# Designing a minibinder for an Actinocatenispora comari lipoprotein

The target is a secreted protein/lipoprotein from Actinocatenispora comari.

Target sequence: MKPASPATMTATLTLAVLTAVVLTGCSSPRSDASAPQRSTRAPGPTPSLNVRAAAERDALAAYRGMWRAFVHAASTSNANDPLLTKYATSDALHTIQSALTKDRRQHRVAKGRVSTHPIVLSARPGTRPSQITLRDCADDSHWLTYHENGGLVDDQPGGKHSVTAIVEDRHGWKVTAFAAHEVGTCT

Starting binder: MKLTEEKMKKMLKAFLKANSQEQAFIIMYLKFMLRQVKDPDQKKIIKEFADFLEYIFENDDND

Folding the sequences together gives this model.
């Protein structure tokens, strides 16, 4: 028996968490027996489902808004474009502003479009989310860099990036981070 | 997800050829990994590599 201690170190932390019993005296009457025929409609979604759906919708809108704001700001390389802070914060905002600042130093702008089709991967907490994770295949192949005087810069344009994005409710839904994988990581 | 020396060499090569937006995406990818990685040795490697690329990015403007 020769354990190679650096190769097989498994620290398994099994913690059984015993949550306090929460007894909610919810007396929900089931009173639909002799209802009129026009009362056969299914009940609407629960309030928690409506809240989650709204959060997911707002997170998707913030993500799409961030790309629109980035494209708009890049057309003049304006890192102070007020649309940026409407949709982005934290690492997402700082990295976007860094790219714009670099293009401005180099007297370059980027023009075109980014095609996006984001979907929701998860919501945390599930019932009243404050954080939504998205997946996208963002295509920036038609987003090209130009000299400020209008000539095309001879560089390598982008392509299809698999994107994972974190959107958080920070007094309004904003993208806090995104990971755009290498070109060609999605179709 | 593990950041290996071979992957870092490939990322650096791509970074040096990329335009500003693509360079920013590489840096953000590393920062995103940093949020998720629990191994302290990997966190240090990812942070140091991201800081290195950010330094190049911010100082690669001389023409």
């Amino acid at each position: 028996m020769k354990p190679a201690s650096p190769a097989t170190m498994t620290a398994t932390l099994t913690l059984a968490v015993l949550t306090a019993v929460v007894l909610t005296g919810c007396s929900s009457p089931r009173s639909d027996a002799s209802a009129p025929q026009r009362s056969t409609r299914a009940p609407g979604p629960t309030p928690s489902l409506n809240v989650r759906a709204a959060a997911e919708r707002d997170a998707l809108a913030a993500y799409r808004g961030m790309w629109r704001a980035f494209v708009h700001a890049a057309s003049t390389s304006n890192a102070n474009d007020p649309l940026l802070t409407k949709y982005a914060t934290s690492d997402a905002l700082h990295t976007i502003q860094s790219a714009l600042t670099k293009d401005r130093r180099q007297h370059r702008v980027a023009k075109g479009r980014v095609s996006t089709h984001p979907i929701v991967l998860s919501a945390r907490p599930g019932t009243r989310p404050s954080q939504i994770t998205l997946r996208d295949c963002a295509d920036d192949s038609h987003w090209l860099t130009y000299h400020e005087n209008g000539g095309l810069v001879d560089d390598q344009p982008g392509g299809k990036h698999s994107v994972t994005a974190i959107v958080e409710d920070r007094h309004g839904w904003k993208v806090t981070a995104f990971a755009a994988h290498e070109v060609g990581t999605c179709t | 997800m593990k950041l290996t020396e071979e992957k870092m060499k490939k990322m650096l090569k791509a970074f040096l050829k990329a335009n500003s937006q693509e360079q920013a995406f590489i840096i953000m990818y590393l920062k995103f990994m940093l949020r998720q990685v629990k191994d302290p040795d990997q966190k240090k490697i990812i942070k140091e590599f991201a800081d290195f690329l950010e330094y190049i990015f911010e100082n690669d403007d001389n023409d």

The binder has 63 residues, and every higher residue number below belongs to the target. Its second helix lays F25, M28 and F32 against a largely hydrophobic patch around the target's F178, while R35 forms a salt bridge with D91. Its third helix and tail run past K102 and Q106.

All structures and binding effects here are computed, not measured. Each candidate is compared with the parent, the best design so far.

## The middle of helix 2

Problem: The binder's F25 lies against the target's W67, F70, F178 and A180, and Y29 against H181. What happens to binding in the F25L+Y29R variant?

Solution: It is predicted to rise, and this candidate becomes the parent. The pose shifts, L25 meets H161, F178 and A180, and R29 forms a salt bridge with E182. K31 and R35 gain hydrogen bonds to T95 and S90. The reseated helix may fit better, though neither mutation can be credited alone.

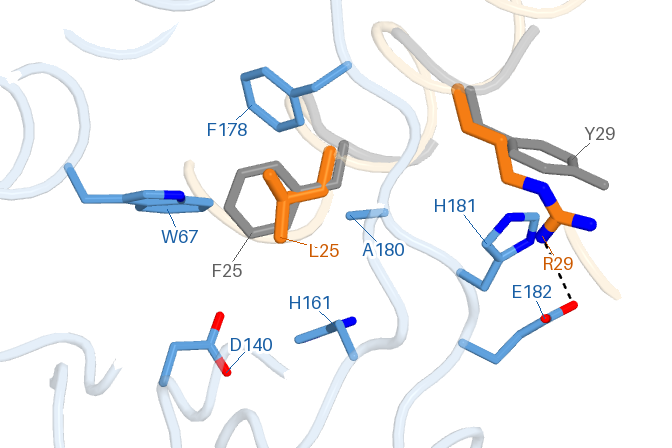
F25L+Y29R near F178, A180 and E182, with old side chains gray, new ones orange and target residues blue. Each close-up shows one of several predicted models, with close polar atoms joined by dashes; the text goes by what most predictions agree on, which may be fewer bonds.

Problem: A24 only grazes T95 and A99. What would you expect A24G to do to binding strength, if anything?

Solution: Weaken it greatly, by prediction. The pose moves, G24 only brushes T95, and L25 leaves H161. Glycine removes a methyl group and favors helices less, so it may loosen the main binding helix.

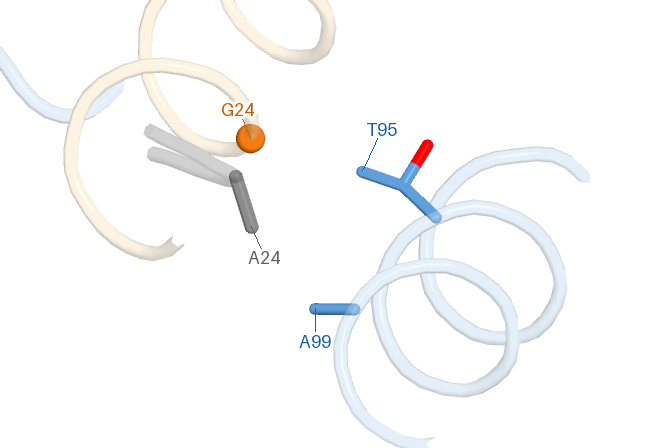
A24G beside the target's T95 and A99.

Problem: M28 rests against D91, A92, T95 and F178. Is M28L expected to increase affinity?

Solution: Yes, an increase is expected, and the parent now carries L28. It keeps only T95 and F178, while S20 gains a hydrogen bond to K102. Leucine is shorter and less flexible, and may fill this hydrophobic spot more neatly.

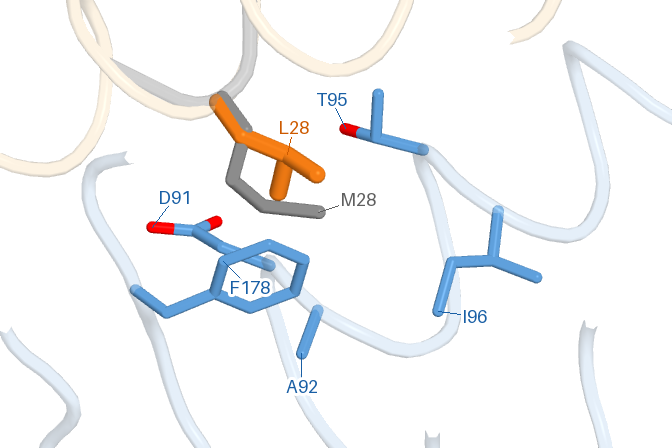
M28L among D91, A92, T95 and F178.

Problem: N19 lightly touches T145 and Q156, and L28 sits against T95 and F178. True or false: N19E+L28Y would favor binding.

Solution: False; predicted binding is far worse, and no reliable pose emerges. Tyrosine may be too bulky for the leucine's place, though N19E could contribute.

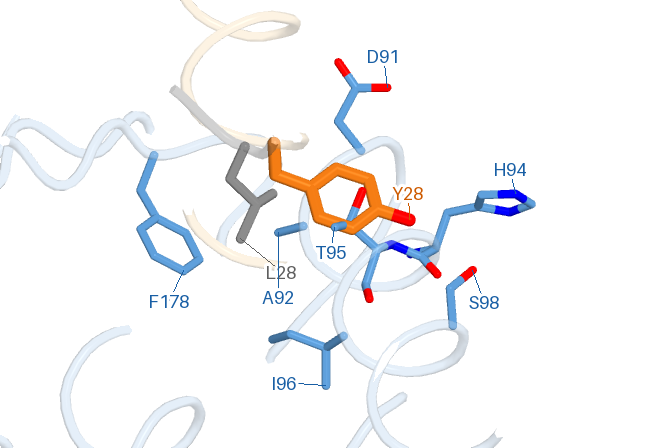
L28Y near T95 and F178, overlaid on the parent's pose.

## The polar edges of helix 2

Problem: E22 hydrogen-bonds to H161 but lies near the like-charged D140. If built, would E22K beat the parent at binding?

Solution: Probably not; they are predicted to be even. K22 forms a salt bridge with D154, but the H161 bond goes, as does the S20 bond to K102. Gains and losses may cancel.

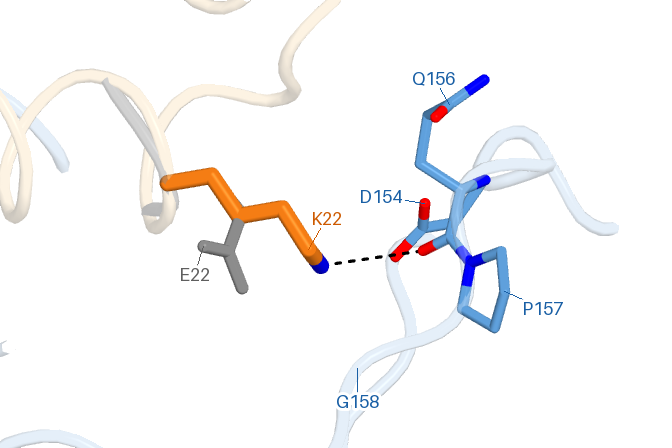
E22K near D154 and Q156, with the parent overlaid on the new pose.

Problem: The parent keeps E22, beside D140 and H161. What happens to binding with E22Q?

Solution: It likely stays put. Q22 hydrogen-bonds to D140 in place of H161. Removing the charge brings no predicted benefit, suggesting that the repulsion costs little.

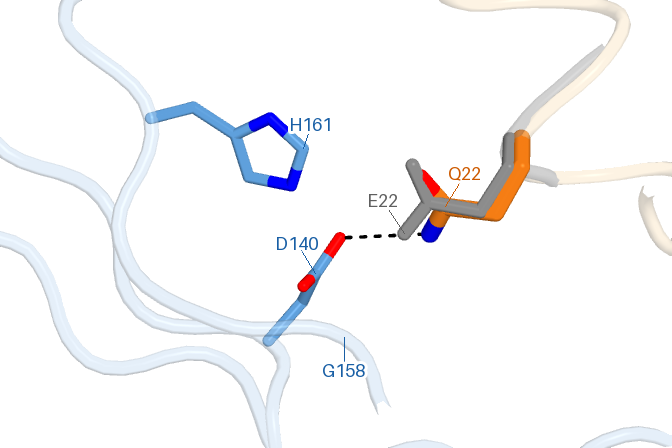
E22Q near D140 and H161.

Problem: K31 lies against D91 and hydrogen-bonds to T95. R35 bonds to S90, pairs with D91 and rests on A177. What would you expect from K31N+R35E?

Solution: Much weaker predicted binding. N31 scarcely reaches D91 or T95, and E35 puts a negative charge beside D91. Replacing attraction with repulsion is a plausible cause, but the two mutations are not separated.

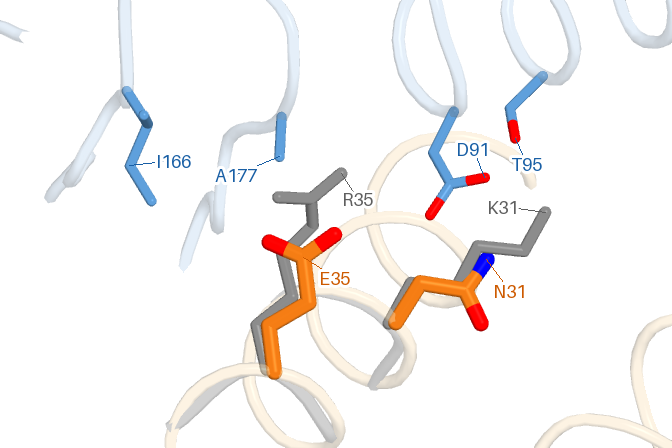
K31N+R35E near D91 and T95, with the parent overlaid on the new pose.

## Helix 2 with helix 3 and the tail

Problem: R29 lies along A179, H181 and E182, pairing with the last. F57 covers S98, A99 and K102, and its backbone bonds to R105. Is R29N+F57K expected to increase affinity?

Solution: No; a large decrease is expected. N29 keeps A179 and bonds to the A180 backbone, but loses H181 and E182. K57 bonds to S98 and lies against K102. Reduced coverage at 29 or neighboring positive charges at 57 could be responsible.

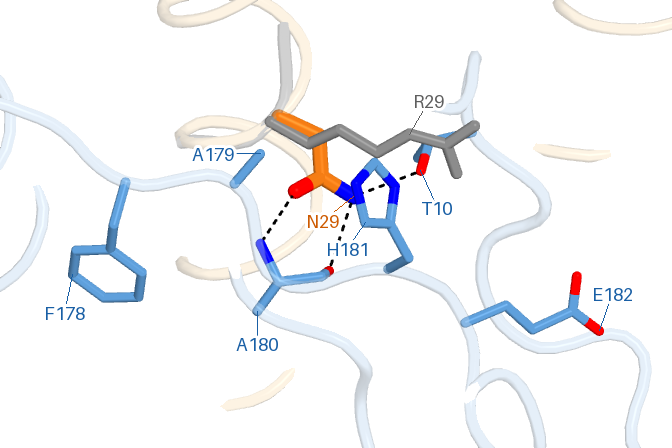
R29N beside A179, A180, H181 and E182.

Problem: E22 bonds to H161, R35 engages S90, D91 and A177, and F57 covers S98, A99 and K102. True or false: E22H+R35K+F57Y would favor binding.

Solution: False; it is predicted to disfavor binding strongly. H22 bonds to D140 and touches H161. K35 keeps the salt bridge but loses S90, and Y57 keeps the ring's contacts but not the backbone bond to R105. Lysine may replace arginine's hydrogen bonding poorly, though these modest changes do not clearly explain the drop.

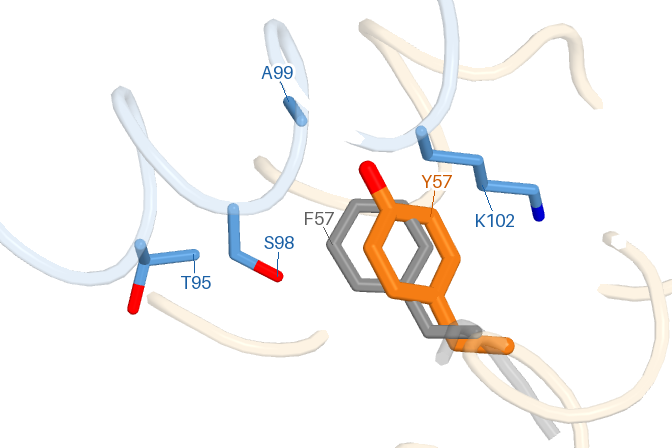
F57Y against S98, A99 and K102.

Problem: E22 sits by D140 and H161, Q36 grazes I166, and D63 touches Q106 and pairs with R108. If built, would E22K+Q36M+D63N beat the parent?

Solution: Probably not; the prediction is a tie. K22 and M36 make only glancing contacts, and N63 has no lasting partner. The tail's salt bridge therefore seems dispensable.

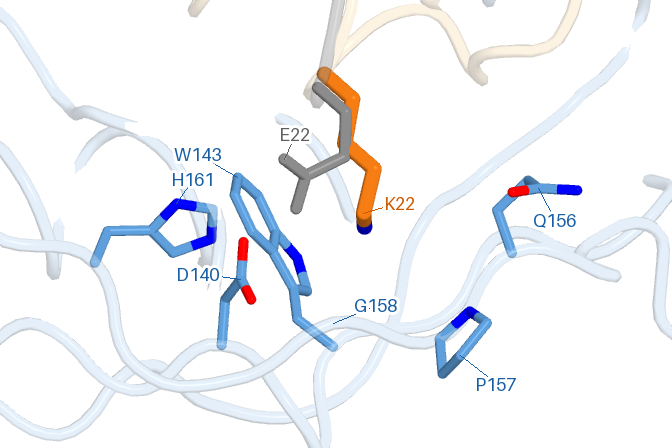
E22K near D140, W143 and Q156.

Problem: S20 hydrogen-bonds to K102 and D103, and A24 skims T95 and A99. What happens to binding with S20E+A24G?

Solution: It likely drops sharply, and no dependable pose is found. A24G alone already has a large predicted cost, so any added harm from glutamate near D103 is uncertain.

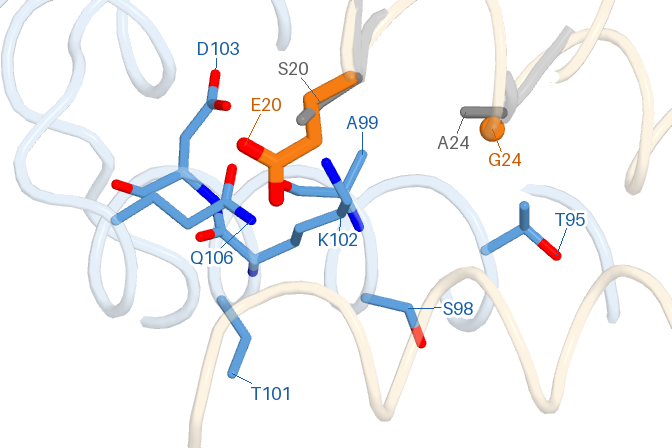
S20E+A24G near A99, K102 and D103, overlaid on the parent's pose.

Problem: L25 lies against H161, F178 and A180, and the backbone of E58 bonds to R105. What would you expect L25H+E58D to do?

Solution: Probably weaken binding. H25 retains only A180, D58 just brushes S98 and R105, and Q21 loses F70 and T145. A polar ring may suit this hydrophobic patch poorly, although E58D may share the blame.

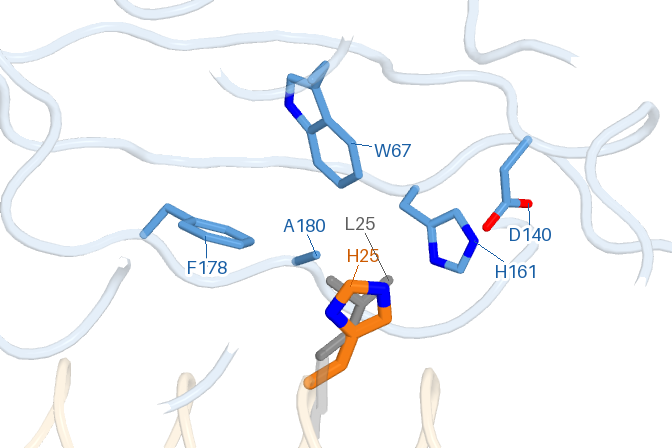
L25H near H161, F178 and A180.

Problem: Q21 touches F70 and W143 and bonds to T145. F57 covers S98, A99 and K102, while D60 touches K102 and bonds through the backbone to Q106. Is Q21I+F57A+D60T expected to increase affinity?

Solution: Yes, an increase is expected, and all three mutations enter the parent. I21 keeps F70 and W143, plausibly better partners for a hydrophobic side chain. A57 and T60 make backbone hydrogen bonds with K102, and N62 makes one with Q106. The tail may settle better without the ring at 57, but no mutation is isolated.

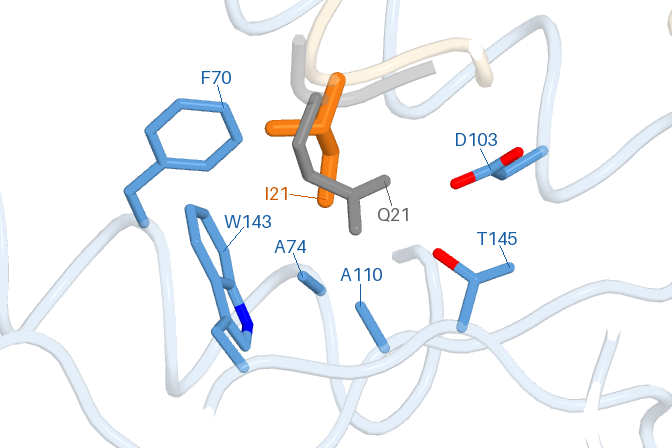
Q21I beside F70, W143 and T145.

## The hydrophobic face and its rim

Problem: I21 meets F70 and W143, R29 runs along A179 to E182, and F32 covers T164 to I166 and A177 to A179. True or false: I21W+R29F+F32D would favor binding.

Solution: False; predicted binding falls steeply, with no trustworthy pose. Aspartate would replace a broad nonpolar contact with a charge, and the new rings may crowd their sites. Any of these could be the cause.

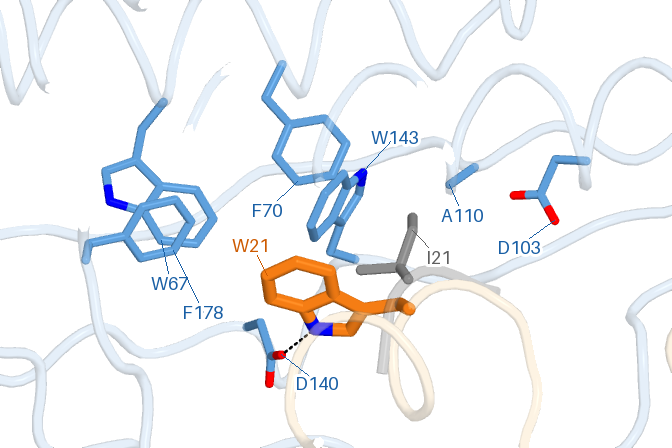
I21W near F70 and W143.

Problem: D61 makes only light contact with K102, R105 and Q106. If built, would D61E beat the parent?

Solution: Probably not; they are computed to be even. E61 still just skims K102 and Q106, so the extra length seems to find no use.

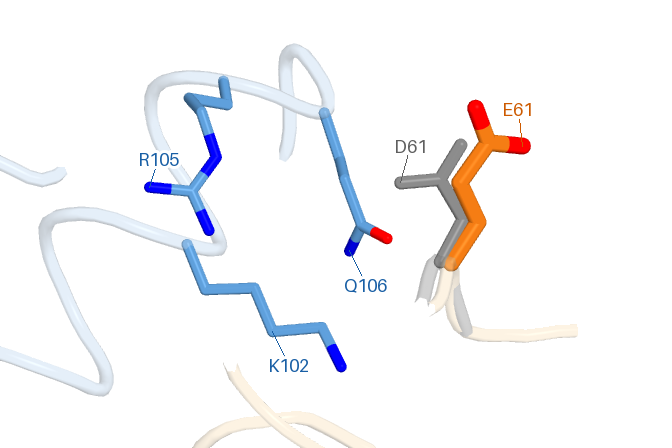
D61E near K102, R105 and Q106.

Problem: S20 touches K102 and bonds to D103, I21 meets F70 and W143, and R29 spans A179 to E182. What happens to binding with S20A+I21L+R29E?

Solution: It likely stays level, so the parent stands. A20 loses the D103 bond, and L21 keeps both aromatic partners. E29 touches A179 and bonds to H181, while the binder's K10 pairs with E182. That new pairing may compensate, and a positive charge at 29 appears optional.

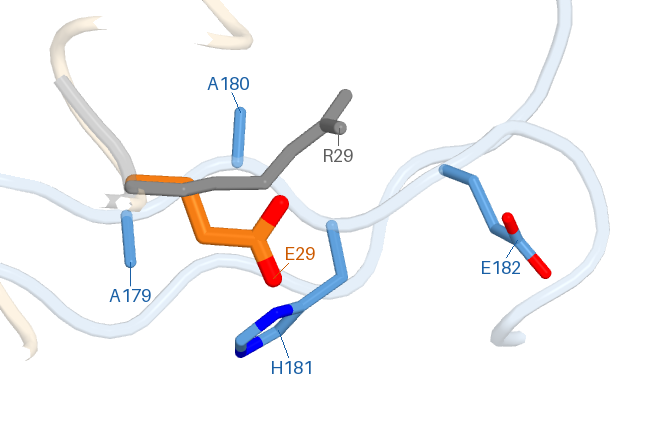
R29E beside A179, H181 and E182.

Problem: L28 sits against T95 and F178, R35 engages S90, D91 and A177, and the backbone of A57 bonds to K102. What would you expect from L28Q+R35A+A57K?

Solution: Far weaker predicted binding, without a credible pose. The candidate makes a hydrophobic contact polar, removes a salt bridge and adds a positive charge near K102. Their separate costs are unknown.

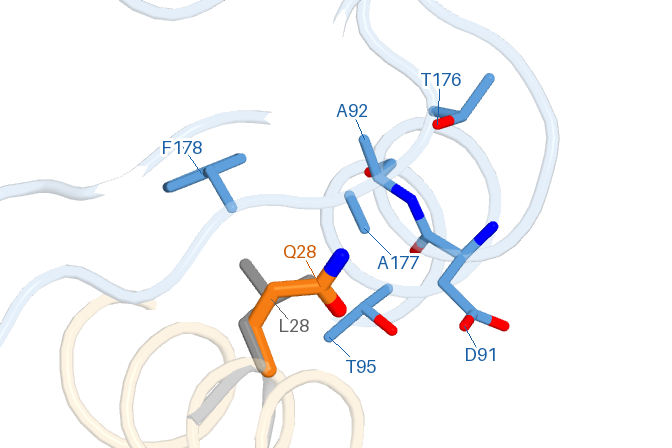
L28Q near T95 and F178, overlaid on the parent's pose.

## The whole interface

The best design carries Q21I+F25L+M28L+Y29R+F57A+D60T. It is predicted to bind far better than the start, with a confidently modelled interface.

Final binder: MKLTEEKMKKMLKAFLKANSIEQALIILRLKFMLRQVKDPDQKKIIKEFADFLEYIAENTDND

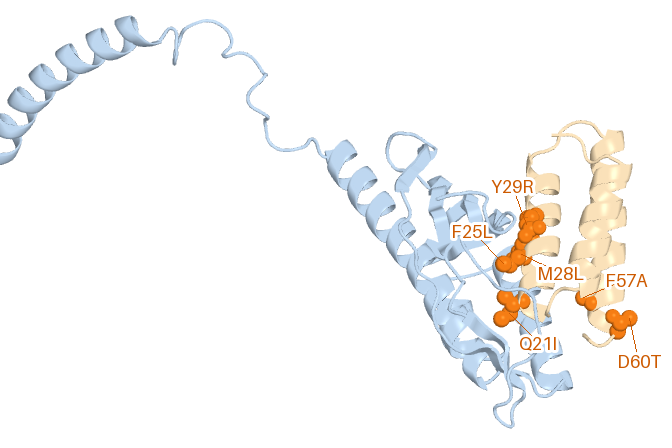
The final complex, with the target pale blue, the binder pale orange and the changed side chains as orange spheres.

The predictions favor a hydrophobic stripe along binder helix 2: isoleucine or leucine at 21 against the target's F70 and W143, leucines at 25 and 28 around F178, and F32 across the strands bearing I166 and A179. Position 28 has the most direct support, with leucine preferred to methionine.

At the rim, they favor keeping K31 and R35 beside D91, although neither is changed alone. Arginine works at 29, and glutamate is tolerated alongside other mutations. The best design has small side chains at 57 and 60, with backbone bonds to K102. Positions 22, 61 and 63 appear forgiving.

The clearest thing to avoid is glycine at 24. Polar residues at 25, 28 or 32, tyrosine at 28, replacements for R35 and lysine at 57 also accompany weaker predicted binding, though always in combination with other mutations.